# Mutations in a minibinder against UPF0223 protein GCM10007971_20360

The target was the UPF0223 protein GCM10007971_20360 from Bacilli, or possibly one domain of it. Its site combined a helical face with loop residues near the N-terminus and a small patch later in the chain.

Target sequence: MSYSYPIDETWSQQEIVDVVNFFNLIEQAYENQVRRDDIIALYRRFKEIVPSKSEEKQLFATFTKASGYAPYPVVKQARNPEVKNIRM

Starting minibinder, 63 residues: HNEPRNRLGLTPAEVAREHKRLFRELVEARERYIELKRQGAPRADIDAAWRRVEQILAGFLAA

Backbone model:
């Protein structure tokens, strides 16, 4: 069984790049650390590209299956304005 | 008739084919990068796989 990375061929080139960069930040939050502001900015961009919560949940689940990293805990920490950097 | 070309000299049909090719390569490169990280591969191999992902992303913006 082979799982695709959670990106959609129908997105524009810029949208694909923006979503990959968002997921790259999620990976870095677990492997190193990232700025809260970067997560917030790229998650807002992700929501513009994927406004459906149902689709977001499906893409996040596909990402977790492929990578082992869960995006929601990172996004949740980023909502805390007292946090400057996120390290999972 | 000649179709309009982008700044790389590509027609809309050529752009669409290139988009599909780059998309497939991107999926494969991301999966390779993730696989190497999960295997605990040498850092140099992981970094090279990441650079491959970056090269493909740059191709998207150029196409």
């Amino acid at each position: 069984m082979s799982y695709s990375y959670p990106i959609d061929e129908t997105w524009s080139q810029q949208e694909i790049v923006d979503v990959v960069n968002f997921f790259n930040l999620i990976e870095q939050a677990y492997e190193n650390q990232v700025r809260r502001d970067d997560i917030i900015a790229l998650y807002r961009r992700f929501k513009e590209i994927v406004p459906s919560k149902s689709e977001e949940k499906q893409l996040f689940a596909t990402f977790t299956k492929a990578s082992g990293y869960a995006p929601y805990p990172v996004v949740k920490q980023a909502r805390n304005p007292e946090v400057k950097n996120i390290r999972m | 008739h000649n179709e309009p070309r982008n700044r790389l000299g590509l027609t809309p049909a050529e752009v669409a084919r290139e988009h599909k090719r780059l998309f497939r390569e991107l999926v494969e490169a991301r999966e390779r990068y993730i696989e190497l990280k999960r295997q605990g591969a040498p850092r140099a191999d992981i970094d090279a796989a990441w650079r491959r992902v970056e090269q493909i992303l740059a191709g998207f913006l150029a196409a």

The binder's first helix ran past target Tyr5, Ile7 and Glu9 and reached Glu27, Glu31 and Ser67. Its second helix lay along the target from Gln13 to Asn24. All structures and binding changes described here were computed predictions, not laboratory observations.

## Trial 1: Phe23 to Arg and Glu31 to Asp

In the binder's first helix, Phe23 rested against target Ile7, Asp8, Glu9 and Ile16, while binder Glu31 grazed target Ser4 and Tyr5. The pair of mutations was flagged for a large predicted affinity loss. The variant could not be placed reliably on the target. A charge beside the isoleucines may have been costly, but the mutations were not tested separately.

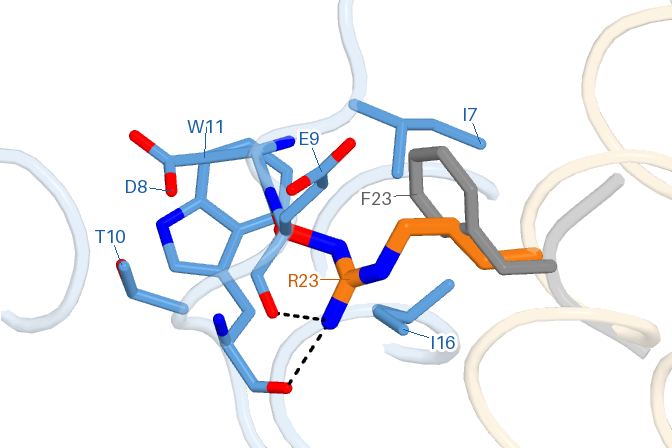
Phe23 to Arg, with the old side chain gray, the new one orange, and target residues including Ile7, Glu9 and Ile16 blue. The close-ups each come from a single predicted structure, whose polar contacts are dashed; a bond that most other predictions lack is treated as absent in the text.

## Trial 2: Lys37 to Glu

Binder Lys37, late in the first helix, formed salt bridges with target Glu27 and Glu31. The computed binding call for glutamate was a large loss. No dependable bound structure emerged, probably because reversing the charge turned attraction to this acidic patch into repulsion.

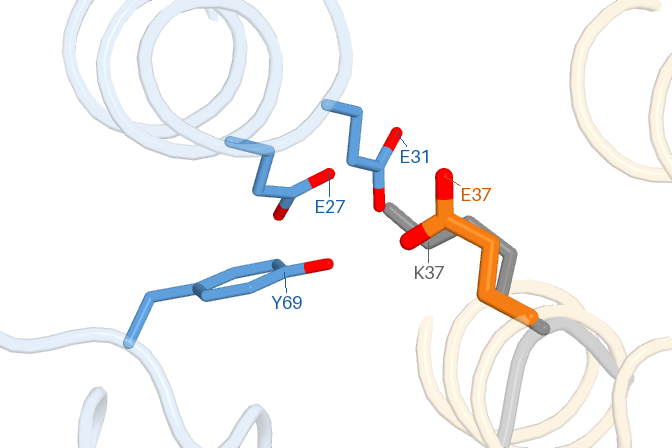
Lys37 to Glu, overlaid on the earlier design's pose, with target Glu27, Glu31 and Tyr69.

## Trial 3: Leu57 to Met and Phe60 to Leu

In the binder's second helix, Leu57 touched target Val17 and Val20, and Phe60 touched target Gln13 and Ile16. Predicted affinity after both mutations turned out much higher, and this variant became the running best.

Met57 kept both valine contacts, while Leu60 kept only Gln13. Elsewhere, binder Leu61 reached target Gln14, and binder Arg30 lost its hydrogen bond to target Asn24. A flexible methionine and a smaller leucine may have let the helix settle better, though neither could be credited alone.

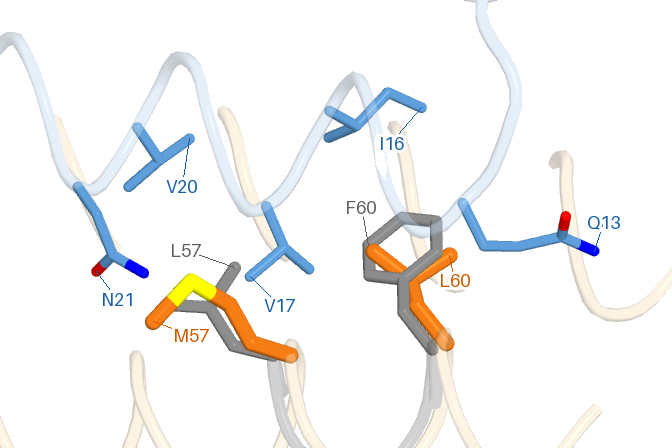
Leu57 to Met and Phe60 to Leu, with target Gln13, Ile16, Val17 and Val20.

## Trial 4: Leu60 to Ala

The binder's new Leu60 lay against target Gln13. With alanine there, binding was expected to be severely compromised. The model found no convincing complex, which suggested that a methyl group was too small to support this end of the helix against the target.

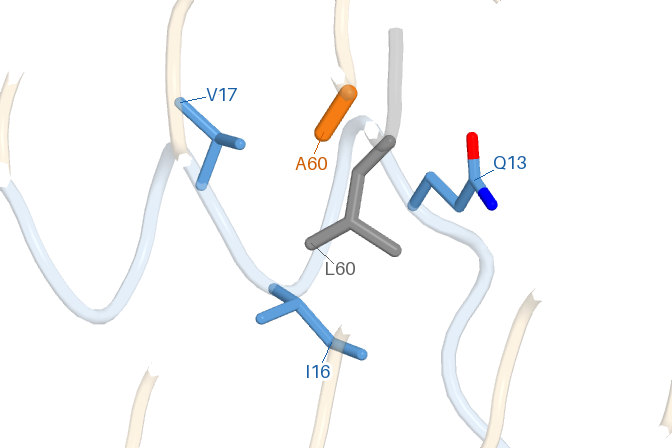
Leu60 to Ala, with target Gln13, Ile16 and Val17.

## Trial 5: Phe23 to Tyr and Leu60 to Ala

In the running best, binder Phe23 contacted target Tyr3, Ile7, Asp8, Glu9 and Ile16, and binder Leu60 met target Gln13. The modelled binding outlook for the pair was strongly negative. The binder's position was left uncertain. Ala60 had been very damaging alone, so this result said little about the tyrosine.

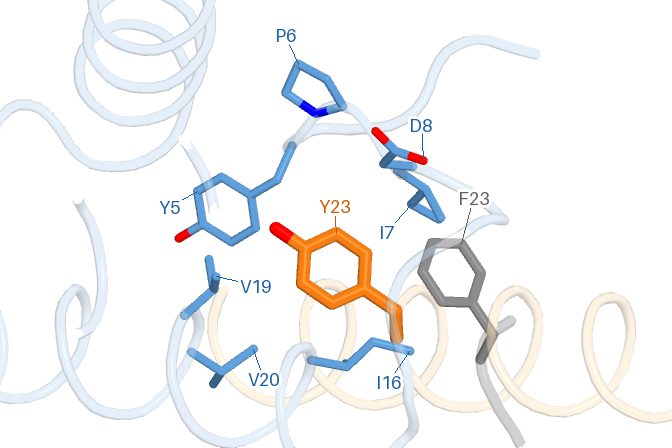
Phe23 to Tyr, with target Tyr5, Ile7, Asp8 and Ile16.

## Trial 6: Arg38 to Lys

Binder Arg38, at the end of the first helix, only brushed target Ala66, Ser67 and Gly68. Lysine was flagged as making little difference to predicted affinity and was not kept. It hydrogen-bonded to the backbone of target Ala66 and leaned on Ser67. Such contacts at the rim may have been worth little because water competes for them.

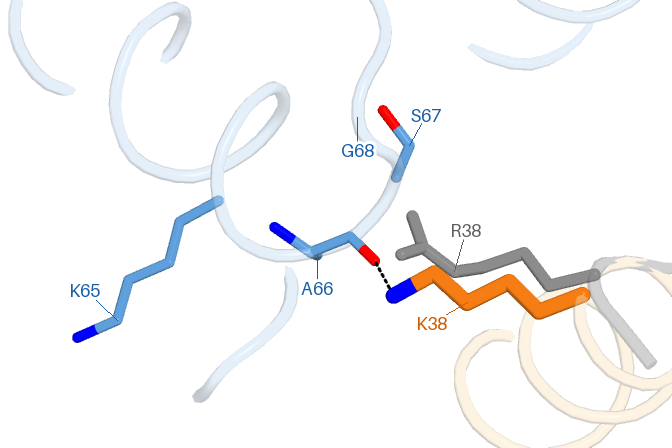
Arg38 to Lys, with target Ala66, Ser67 and Gly68.

## Trial 7: Trp50 to Tyr and Met57 to Thr

Along the binder's second helix, Trp50 covered target Asn24, and Met57 covered target Val17 and Val20. The predicted binding call was a large loss. No trustworthy binding arrangement was found. Both side chains shrank, and threonine is also polar and a poor helix former, so either mutation could have undermined the packing.

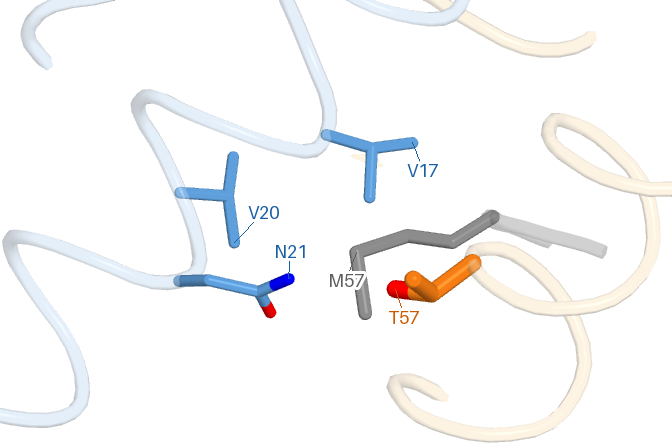
Met57 to Thr, with target Val17, Val20 and Asn21.

## Trial 8: Phe23 to Tyr and Met57 to Phe

Binder Phe23 sat against the target's N-terminal loop and Ile16, and binder Met57 against target Val17 and Val20. Computed affinity following these mutations came out far lower. The new contacts could not be established. A rigid ring at 57 might have crowded the valines, but the hydroxyl at 23 could also have contributed.

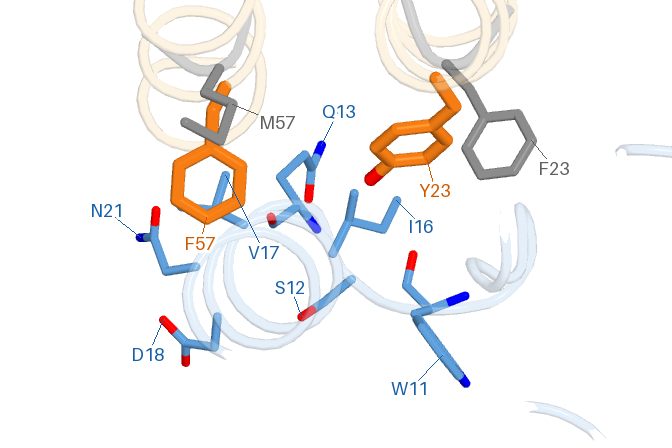
Phe23 to Tyr and Met57 to Phe, overlaid on the earlier design's pose, with target Gln13, Ile16 and Val17.

## Trial 9: Phe23 to Tyr

This mutation only added a hydroxyl to the binder ring that touched target Tyr3, Ile7, Asp8, Glu9 and Ile16. The prediction was that binding would be compromised. Tyr23 hydrogen-bonded to the backbone of target Ile7 and stayed against Ile7 through Glu9, but lost Tyr3 and Ile16. The new bond apparently did not repay the lost packing. The drop was milder than in trial 8, suggesting that Phe57 had added harm there.

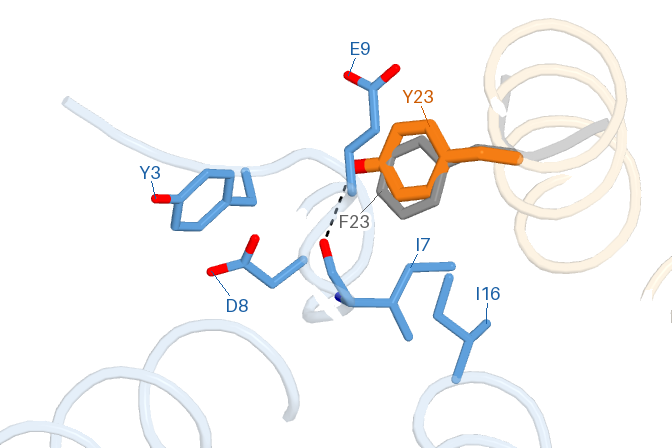
Phe23 to Tyr, with target Tyr3, Ile7, Asp8, Glu9 and Ile16.

## Trial 10: Glu31 to Lys and Ile34 to Leu

In the first helix, binder Glu31 hydrogen-bonded to target Ser4, and binder Ile34 touched target Tyr5, Glu27 and Ser67. The predicted binding outlook was neutral, and the running best stood. Lys31 kept a hydrogen bond to Ser4 and also packed against it, while Leu34 traded target Glu27 for Ala66. A serine hydroxyl can donate or accept hydrogen bonds, which may explain why either charge served.

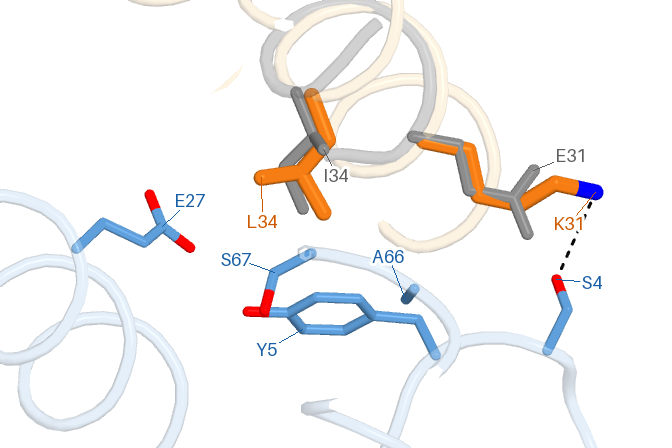
Ile34 to Leu and Glu31 to Lys, with target Ser4, Tyr5, Glu27, Ala66 and Ser67.

## Trial 11: His19 to Glu and Arg24 to Lys

Binder His19, in the first helix, hydrogen-bonded to the backbone of target Glu9 and touched Gln13, whereas binder Arg24 had no lasting target contact. The pair was flagged for a predicted affinity loss. Glu19 touched and hydrogen-bonded to Gln13 but lost the backbone bond, and Lys24 remained unengaged. Position 19 was the likelier cause, since glutamate cannot donate a hydrogen bond as histidine can, but it was not isolated.

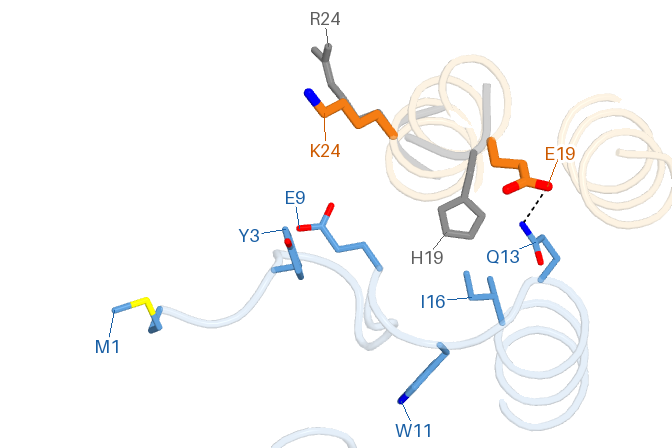
His19 to Glu and Arg24 to Lys, with target Tyr3, Glu9, Trp11 and Gln13.

## Trial 12: Leu60 to Asn

Binder Leu60, resting on target Gln13, was exchanged for a polar residue of similar size. The modelled call was a large loss of binding. The variant had no well-defined place on the target. Together with the alanine result, this suggested that the position needed both bulk and a nonpolar surface.

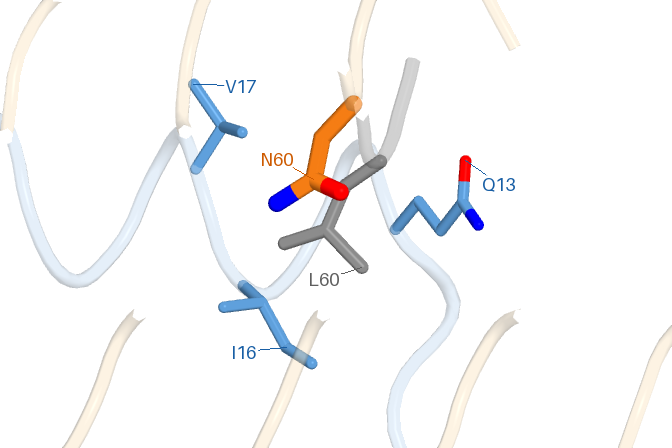
Leu60 to Asn, with target Gln13, Ile16 and Val17.

## Trial 13: His19 to Phe

Binder His19 linked the backbone of target Glu9 with target Gln13. Predicted affinity with phenylalanine turned out much lower. No reliable complex was obtained. Phenylalanine kept a ring but could not hydrogen-bond, so, like the glutamate variant, it pointed to the value of the backbone bond.

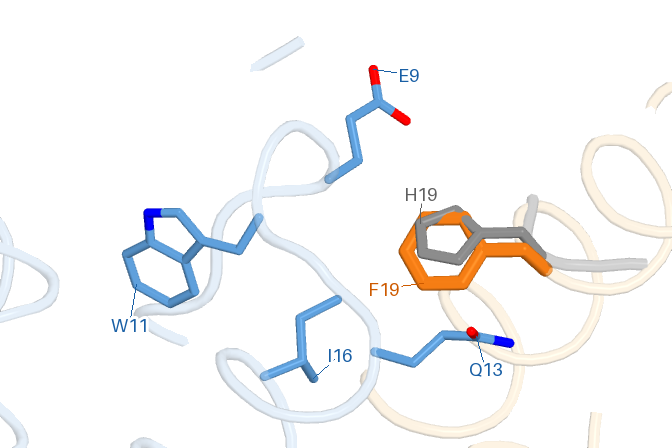
His19 to Phe, with target Glu9, Trp11, Gln13 and Ile16.

## Trial 14: Ala63 to Leu

Ala63, the binder's last residue, lay beyond the second helix and made no consistent target contact. With leucine there, binding was expected to be greatly improved, and the variant became the running best. Leu63 reached target Gln13, joining binder His19 and Leu60 around it. The longer side chain probably extended the packed surface to a spot alanine could not reach.

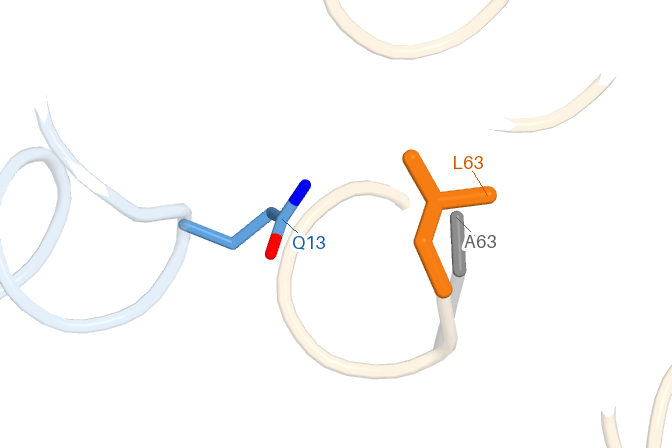
Ala63 to Leu, with target Gln13.

## Trial 15: Ile34 to Leu

Binder Ile34 still touched target Tyr5, Glu27 and Ser67. The computed binding outlook for leucine alone was neutral, and it was not carried forward. As in trial 10, Leu34 held Tyr5 and Ser67 and exchanged Glu27 for Ala66, apparently an even trade.

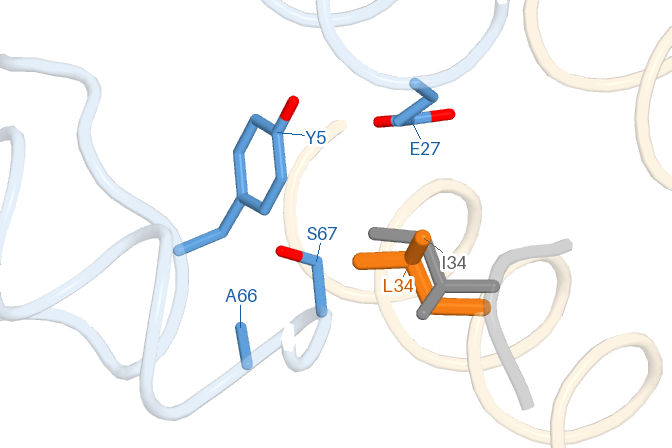
Ile34 to Leu, with target Tyr5, Glu27, Ala66 and Ser67.

## Trial 16: Phe23 to Arg and Arg38 to Leu

Binder Phe23 nestled against target Ile7, Asp8, Glu9 and Ile16, and binder Arg38 now hydrogen-bonded to the backbone of target Ser67. The pair was flagged for a steep fall in predicted affinity. Its binding geometry remained unresolved. Arg23 was shared with trial 1 and was the likelier cause, although it was never tested alone.

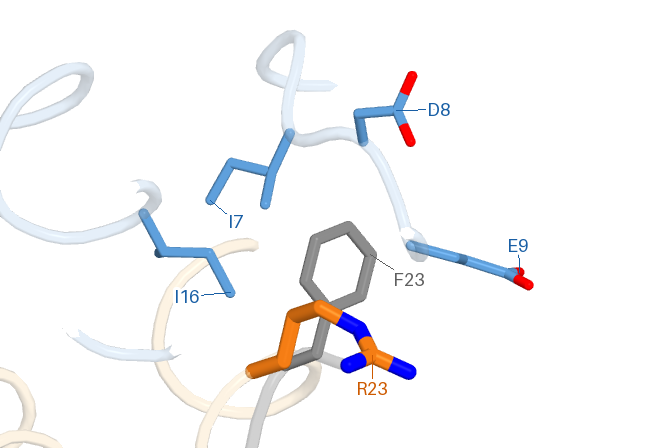
Phe23 to Arg, with target Ile7, Asp8, Glu9 and Ile16.

## Trial 17: Leu63 to Trp

The binder's terminal Leu63 lay against target Gln13. The predicted binding call for tryptophan was a large loss. Trp63 still touched Gln13, so the contacts did not explain the result. The broad, rigid ring may simply have fitted less well.

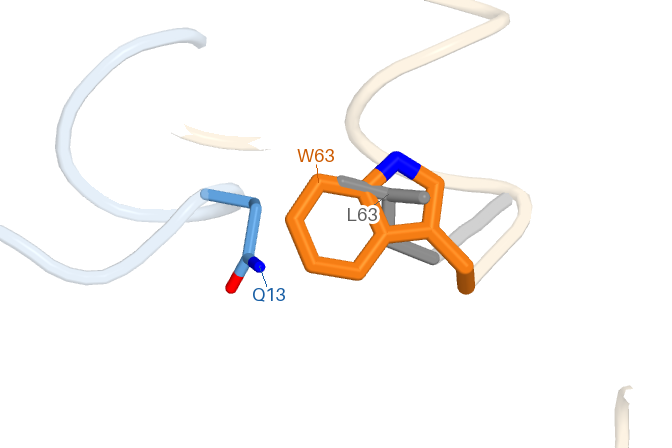
Leu63 to Trp, with target Gln13.

## Trial 18: Leu61 to Ile

Binder Leu61, near the end of the second helix, contacted target Gln14 and Val17. Modelled affinity following the mutation was essentially unchanged, and leucine stayed. Ile61 met the same residues, suggesting that the branching of the side chain mattered little here.

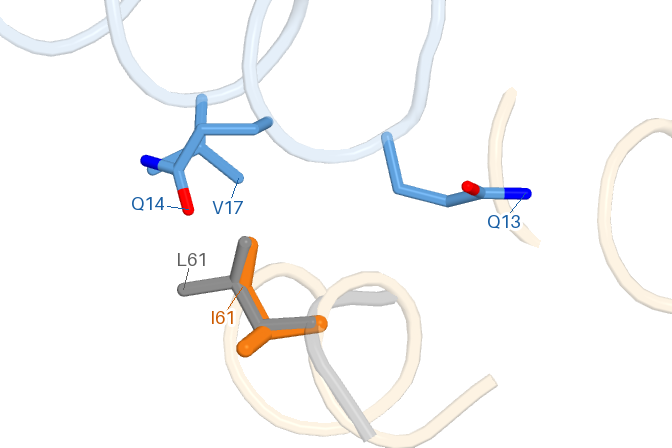
Leu61 to Ile, with target Gln13, Gln14 and Val17.

## Trial 19: Arg30 to Trp and Glu31 to Arg

Binder Arg30, in the first helix, touched target Tyr5 and Val20, hydrogen-bonded to Tyr5 and formed a salt bridge with Glu27. Binder Glu31 hydrogen-bonded to target Ser4. With both mutations, binding was expected to stay about the same, and neither was kept.

Trp30 gave up the polar bonds and spread over target Tyr5, Pro6, Ile7, Val20 and Phe23. Arg31 kept the Ser4 bond and touched Tyr5, while binder Tyr33 gained a hydrogen bond to target Asn24. These additions plausibly offset the lost bonds.

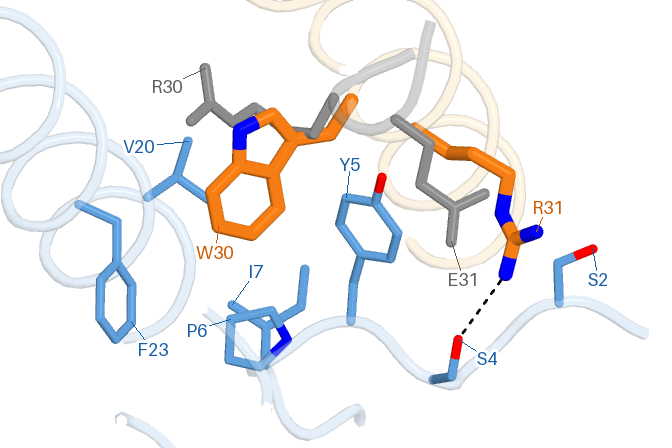
Arg30 to Trp and Glu31 to Arg, with target Ser4, Tyr5, Pro6, Ile7, Val20 and Phe23.

## Leu57 to Met, Phe60 to Leu and Ala63 to Leu together

The best design overall came from trial 14 and carried these three mutations. It was predicted to bind far better than the start, with a confidently modelled interface.

Final sequence: HNEPRNRLGLTPAEVAREHKRLFRELVEARERYIELKRQGAPRADIDAAWRRVEQIMAGLLAL

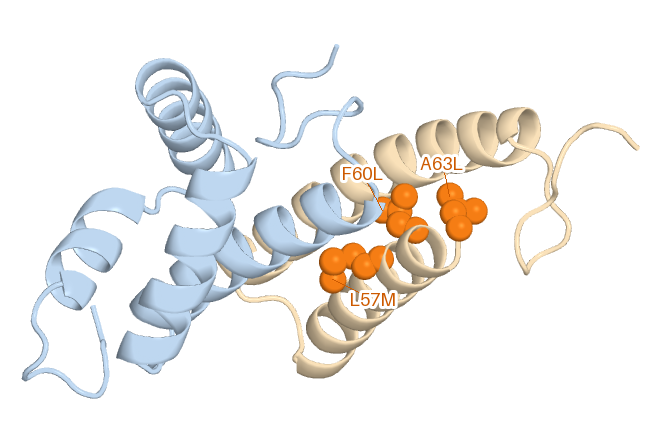
The final complex, with the target pale blue, the binder pale orange, and the side chains that differ from the start as orange spheres.

## What this target wanted from a binder

On the binder's first helix, the predictions favored phenylalanine at 23 against target Ile7 and Ile16, histidine at 19 bonded to the backbone of target Glu9, and a positive charge at 37 facing target Glu27 and Glu31. Toward the binder's C-terminus, they favored medium-sized nonpolar side chains: methionine at 57 over target Val17 and Val20, and leucines at 60 and 63 around target Gln13. Binder positions 34, 38 and 61 accepted conservative changes, and 30 and 31 accepted larger ones in combination, all without predicted gain.

The predictions argued against a negative charge at binder position 37, a small or polar residue at 60, tyrosine at 23, phenylalanine at 19 and tryptophan at 63. Arginine at 23, glutamate at 19, tyrosine at 50 and threonine or phenylalanine at 57 were also suspect, though each appeared only alongside another mutation.